Side-chain swaps in a nanobody directed at a putative pre-16S rRNA nuclease

The surface covered by the nanobody consisted mainly of one helix and the neighbouring strands of a putative pre-16S rRNA nuclease from a Gammaproteobacteria bacterium. The helix offered two isoleucines, a leucine and a tryptophan beside a lysine and a glutamate, while the strands added a mixture of polar and nonpolar side chains. All structures and outcomes described here were predicted by computation, and none was measured in an experiment.

Target sequence: MSSKVIIAFDFGLKHIGMAIGQEITSTAQTFHSLQANNGEPDWNILDILIKEWKPRLFVVGNPLNMDGSDSEMKKKSDKFSNLINRRYNIPVELIDERLTTREAKDRLRSAKDNLISVSADTHQISAQIILESWFSENR

Starting nanobody sequence: EVQLVESGGGLVQPGGSLTLSCAASGFTFSSFAMAWYRQAPGKKRELVAFISRDGSTAYMKSVKGRFTISRDNAKNSVYLQMNSLRAEDTAVYYCAAIDIFSAGQYWGQGTLVTVSS

Residues were numbered sequentially along each chain, without an antibody numbering scheme. In the starting model, the second complementarity-determining region (CDR2) of the 117-residue nanobody lay against the helix, and CDR3 reached from target Trp53 across to the strands. The framework also took part, with binder Tyr37 and Leu47 both meeting target His32. Each variant carried one swap, chosen by a script, and was compared with the working design, meaning the highest-ranked sequence up to that point.

(1) Swapping Arg53 to Glu in CDR2 lowered the predicted affinity. The arginine had formed a salt bridge with Glu52 on the target helix. The variant could not be placed reliably on the target, so its contacts were unknown, but the charge reversal probably replaced an attraction with repulsion between two carboxylates. Arg53 was kept.

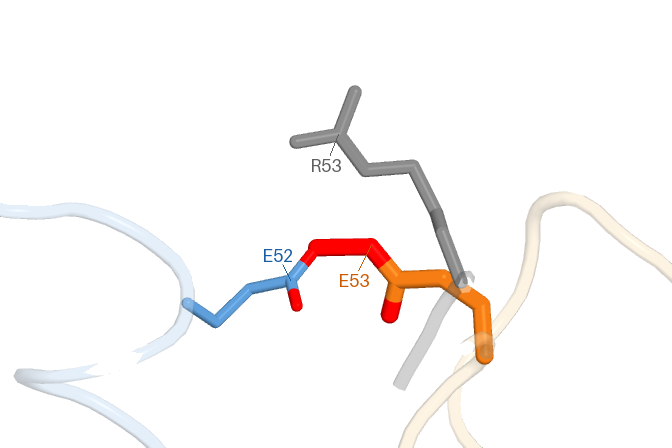
Binder Arg53 to Glu beside target Glu52, with the old side chain in gray, the new one in orange and the target residue in blue. Each close-up shows one of several predicted models, with close polar atoms joined by dashes; the text follows the consensus of the predictions, so the two can differ.

(2) The variant with Ser56 to Tyr, also in CDR2, ranked lower than the working design. The serine had made a hydrogen bond to target Lys51, and no dependable binding arrangement emerged for its replacement. Tyrosine also has a hydroxyl, but carries it at the far end of a ring, where it may have been unable to reproduce that bond.

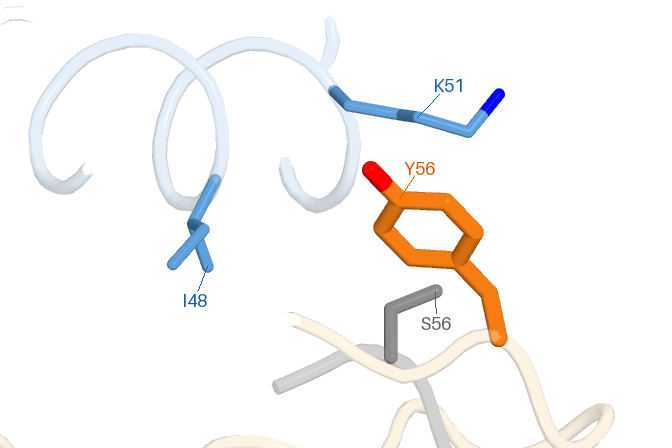
Binder Ser56 to Tyr, with target Ile48 and Lys51.

(3) Predicted affinity was also lower with Ser56 to Leu. Leucine has no side-chain group that could accept a hydrogen bond from target Lys51. The modelled complex was too uncertain to read, but any nonpolar contact with nearby target Ile48 apparently failed to compensate.

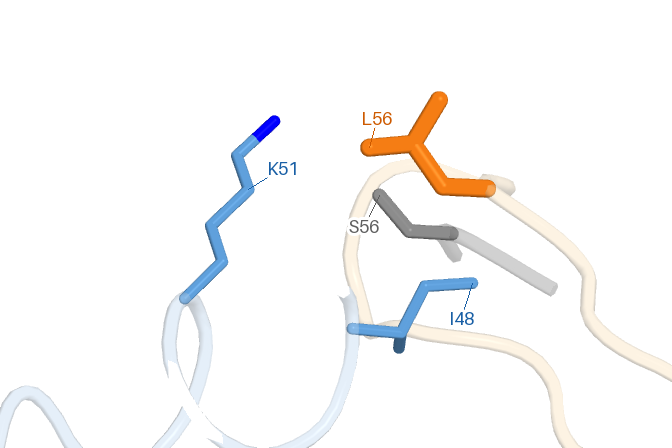
Binder Ser56 to Leu, shown near target Ile48 and Lys51.

(4) Changing Ser56 to Trp gave a lower-ranking variant, again without a trustworthy placement. A bulky indole replaced the small hydroxyl that had bonded to target Lys51. Together with the tyrosine and leucine results, this suggested that large side chains suited this edge of the helix poorly, and the serine stayed.

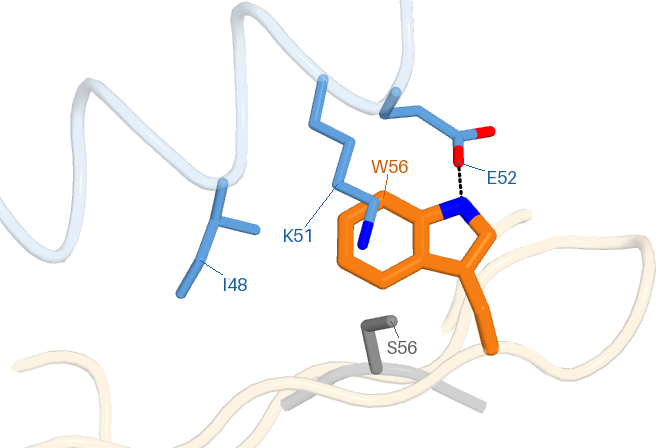
Binder Ser56 to Trp, with target Ile48, Lys51 and Glu52.

(5) With Asp54 to Glu in CDR2, predicted affinity fell. The aspartate had formed a salt bridge with target Lys51, and glutamate preserved the charge while adding one methylene group. The new contacts could not be established, but the result suggested that this pairing depended on side-chain length as well as charge.

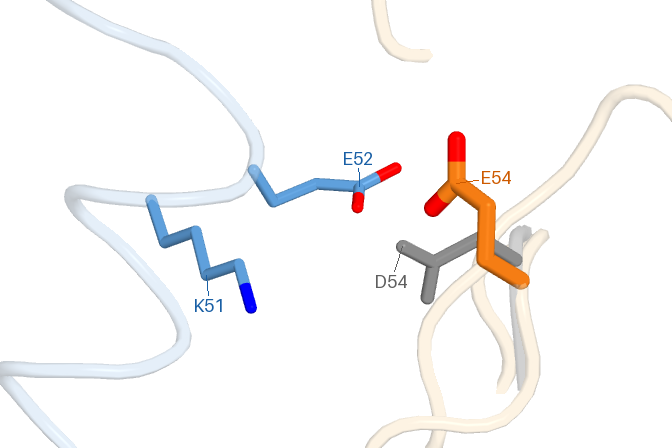
Binder Asp54 to Glu, alongside target Lys51 and Glu52.

(6) The CDR2 swap Phe50 to Gln ranked lower. The phenyl ring had rested on target Ile48, Leu49 and Trp53, the hydrophobic face of the helix. A flexible, polar amide would be expected to cover such a patch less well, although no reliable geometry was available to confirm this. The starting sequence remained the working design.

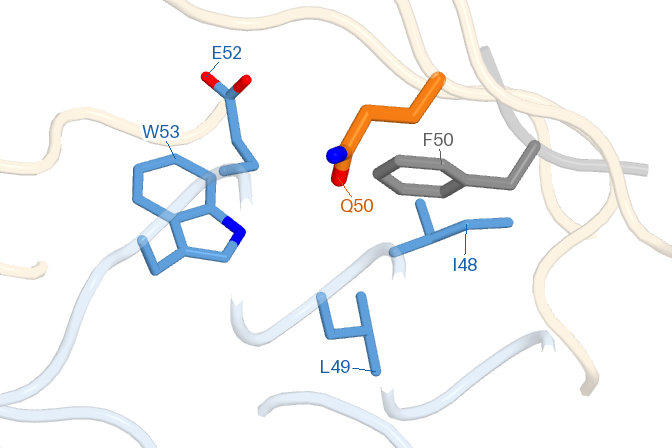
Binder Phe50 to Gln, with target Ile48, Leu49, Glu52 and Trp53.

(7) Swapping Phe101 to Glu in CDR3 made the predicted affinity far higher. Both residues made a backbone hydrogen bond to target Gln22, and elsewhere binder Ser52 gained contact with target Ile48. The glutamate itself found no new partner, so the contacts did not explain the size of the gain. One possibility was that a charged side chain suited this position better than an aromatic ring with no target surface to rest on. Glu101 entered the working design.

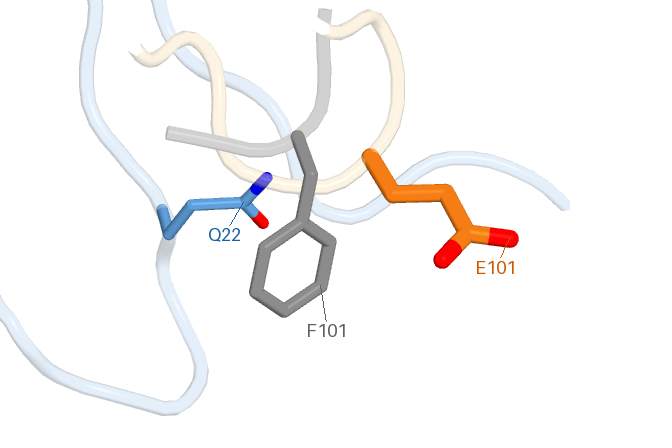
Binder Phe101 to Glu, next to target Gln22.

(8) Ala58 to Gly in CDR2 ranked below the new working design. The alanine methyl group had fitted against target Ile45 and Ile48, whereas glycine only grazed them, and binder Ser52 and Ser56 also lost their packing against target Ile48. Removing the methyl probably left a small hydrophobic space unfilled and may have loosened the local backbone. Ala58 was retained.

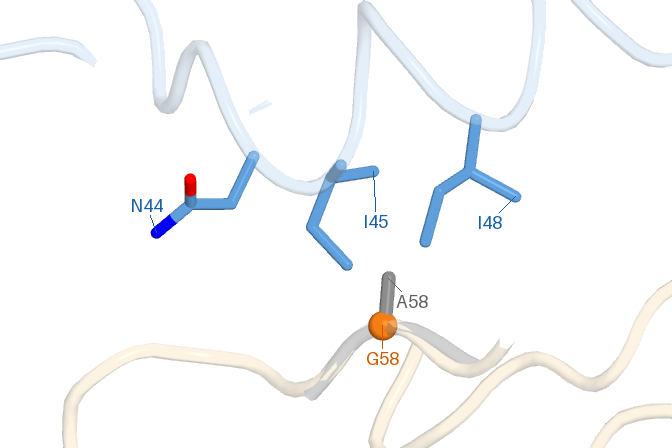
Binder Ala58 to Gly, with target Asn44, Ile45 and Ile48.

(9) Lower predicted affinity followed the swap of Ile100 to Met in CDR3. Methionine lay against target Glu52 and Trp53, as isoleucine had. Across the interface, however, binder Ser52 shifted its contact from target Ile48 to target Glu52, and binder Ser56 lost its packing against that same Ile48. The stiffer, branched isoleucine may have fitted this site more closely than the flexible methionine.

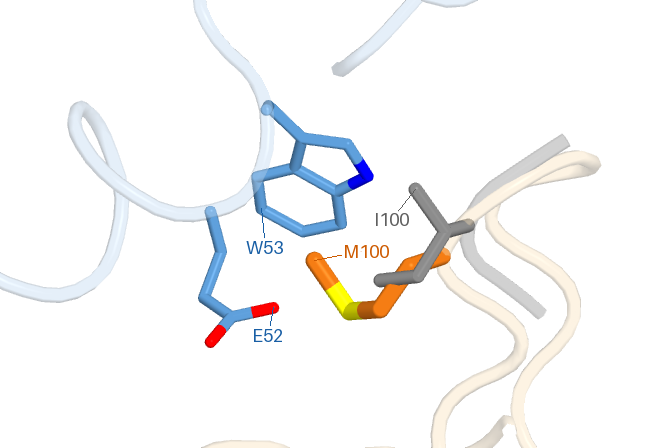
Binder Ile100 to Met, beside target Glu52 and Trp53.

(10) The variant carrying Ser56 to Asn ranked far lower. Asparagine kept the serine's contact with target Ile48 but lost the hydrogen bond to target Lys51. In addition, binder Ser52 came away from target Ile48, and binder Arg53 lost both its packing and its backbone hydrogen bond with target Glu52. Polarity alone was therefore insufficient. All the replacements tried here were larger than serine, which suggested that a small hydroxyl side chain helped CDR2 settle along the helix.

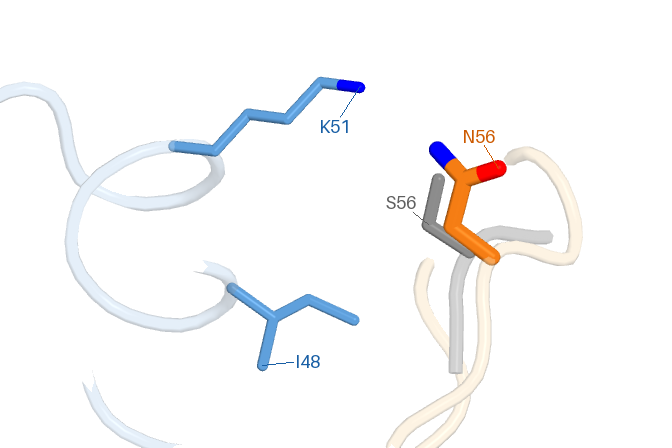
Binder Ser56 to Asn, with target Ile48 and Lys51.

(11) When Ile98 was changed to Val in CDR3, predicted affinity was lower. Valine, shorter by one carbon, still touched target Trp53, while binder Arg53 no longer packed against target Glu52. The smaller side chain plausibly filled the space beside the tryptophan less completely, and the swap was not carried forward.

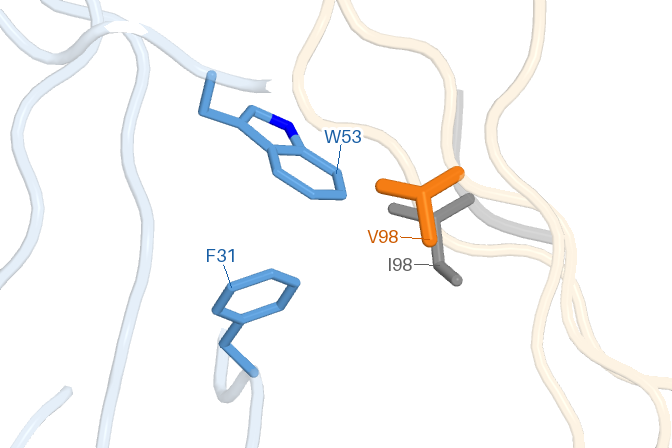
Binder Ile98 to Val, near target Phe31 and Trp53.

(12) Ala58 to Glu produced a far lower predicted affinity. The alanine had sat against target Ile45 and Ile48, and the variant yielded no convincing placement of the nanobody. A longer, charged side chain would probably have crowded those isoleucines and shed water without gaining a polar partner. Read with the glycine result, this pointed to a site suited to a small nonpolar group.

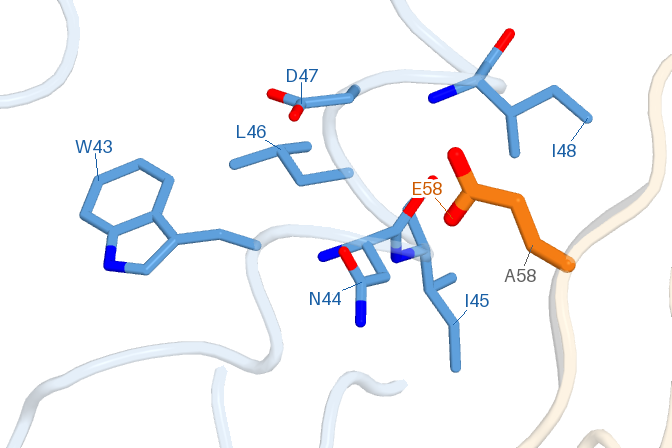
Binder Ala58 to Glu, with the variant superimposed on the earlier design's pose and target Trp43, Asn44, Ile45, Leu46, Asp47 and Ile48 drawn.

(13) The CDR3 swap Ala103 to Leu ranked higher. Alanine had packed only against target Ile20, whereas leucine extended along the strand to cover target Gly21 and Gln22 as well. The backbone hydrogen bond to target Gln29 persisted. The added coverage seemed to outweigh a lost contact between binder Gln105 and target Phe31, and Leu103 joined Glu101 in the working design.

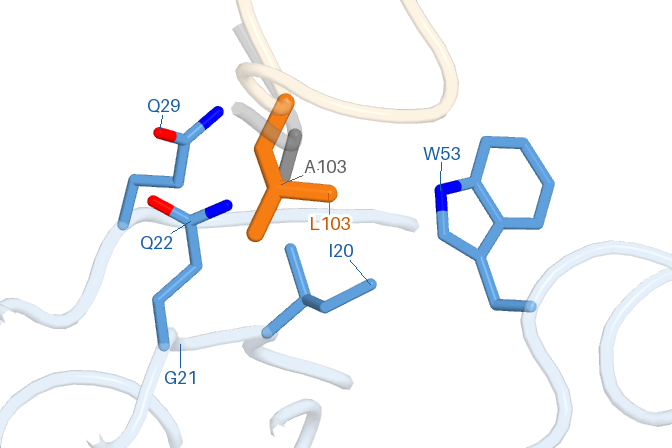
Binder Ala103 to Leu, with target Ile20, Gly21, Gln22, Gln29 and Trp53.

(14) With Ile100 to Pro, the design ranked lower. Proline gave up the packing against target Glu52 and Trp53 and merely brushed target Met1. Binder Leu103 gained contact with target Val5, and binder Gln105 gained a hydrogen bond to the backbone of target Phe31, but these did not make up the difference. The constrained proline ring may have reshaped the loop and drawn this position away from the helix. Ile100 stayed.

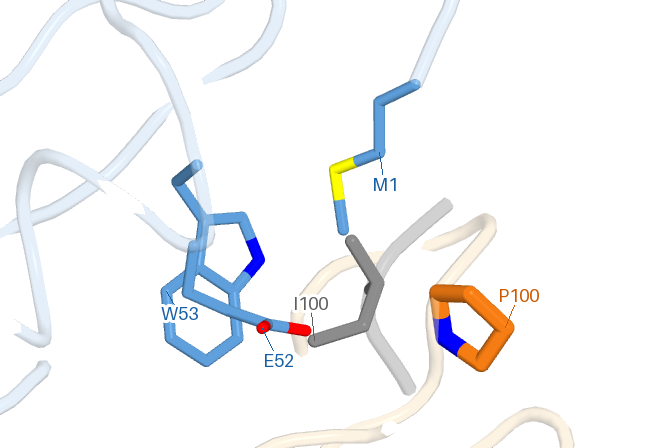
Binder Ile100 to Pro, with target Met1, Glu52 and Trp53.

(15) Swapping Ile98 to Phe raised the predicted affinity. The ring kept the contact with target Trp53 and also reached target His32, spanning helix and strand. Binder Gln105 gained a hydrogen bond to target Gln29, while binder Ser56 lost its packing against target Ile48. Since the smaller valine had ranked lower, this site appeared to reward fuller occupation, perhaps helped by contact between aromatic rings. Phe98 was carried forward.

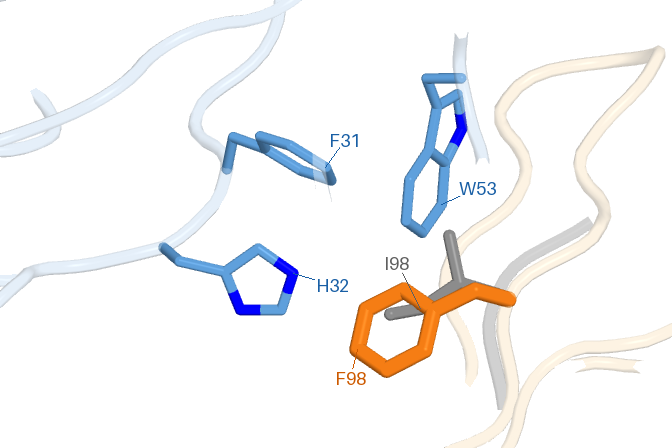
Binder Ile98 to Phe, among target Phe31, His32 and Trp53.

(16) Thr57 to His in CDR2 left the predicted affinity essentially unchanged. Both side chains made only marginal contact with target Ile48, so this position probably contributed little to the interface despite lying between two sensitive ones. The working design kept its threonine.

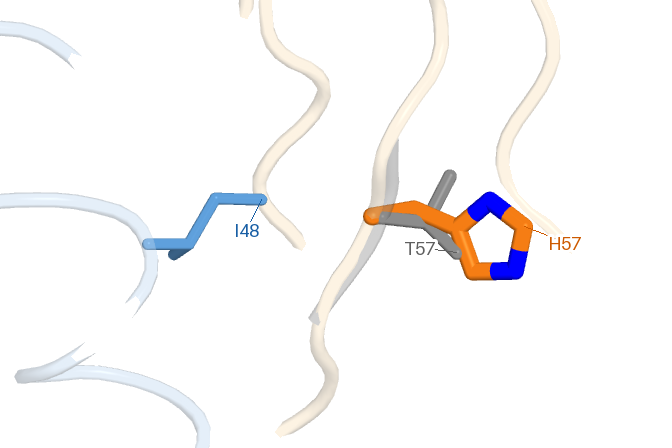
Binder Thr57 to His, near target Ile48.

The best design overall was variant 15, which combined Phe101 to Glu, Ala103 to Leu and Ile98 to Phe, all in CDR3. It ranked far higher than the starting nanobody, and its interface was predicted with confidence.

Final nanobody sequence: EVQLVESGGGLVQPGGSLTLSCAASGFTFSSFAMAWYRQAPGKKRELVAFISRDGSTAYMKSVKGRFTISRDNAKNSVYLQMNSLRAEDTAVYYCAAFDIESLGQYWGQGTLVTVSS

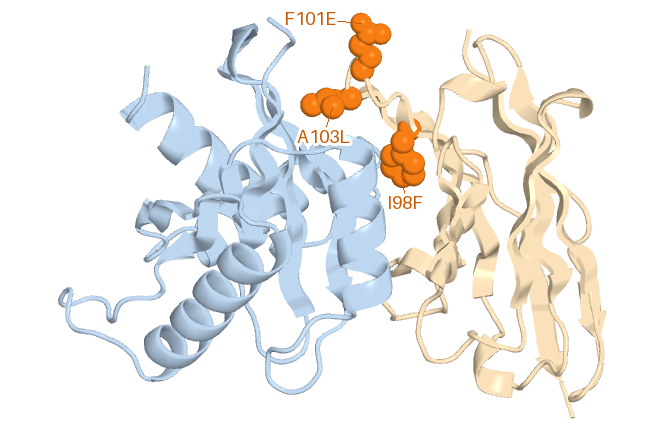
The whole final complex, with the target in pale blue, the binder in pale orange and the side chains that differ from the start as orange spheres.

Along the target helix, the predictions favored a close match of shape and charge. The hydrophobic face formed by target Ile45, Ile48, Leu49 and Trp53 was best served by an aromatic ring at binder position 50 and a methyl group at 58. Beside it, binder Arg53 and Asp54 supplied opposite charges to target Glu52 and Lys51, respectively. Serine was preferred at binder position 56, although its hydrogen bond was not among the final model's contacts. Framework Tyr37 and Leu47 met target His32 and Ile45 in that model but were never varied, so their preferences remained untested.

In CDR3, the predictions favored fuller nonpolar packing: phenylalanine at 98 against target His32 and Trp53, isoleucine at 100 against target Glu52 and Trp53, and leucine at 103 along target Ile20 to Gln22. At binder position 101, whose only contact was a backbone hydrogen bond, they strongly preferred glutamate to phenylalanine. They disfavored reversing the binder's charge at 53, lengthening the acid at 54, enlarging 56, placing a polar amide at 50, removing the methyl or adding an acid at 58, shrinking 98, and putting methionine or proline at 100.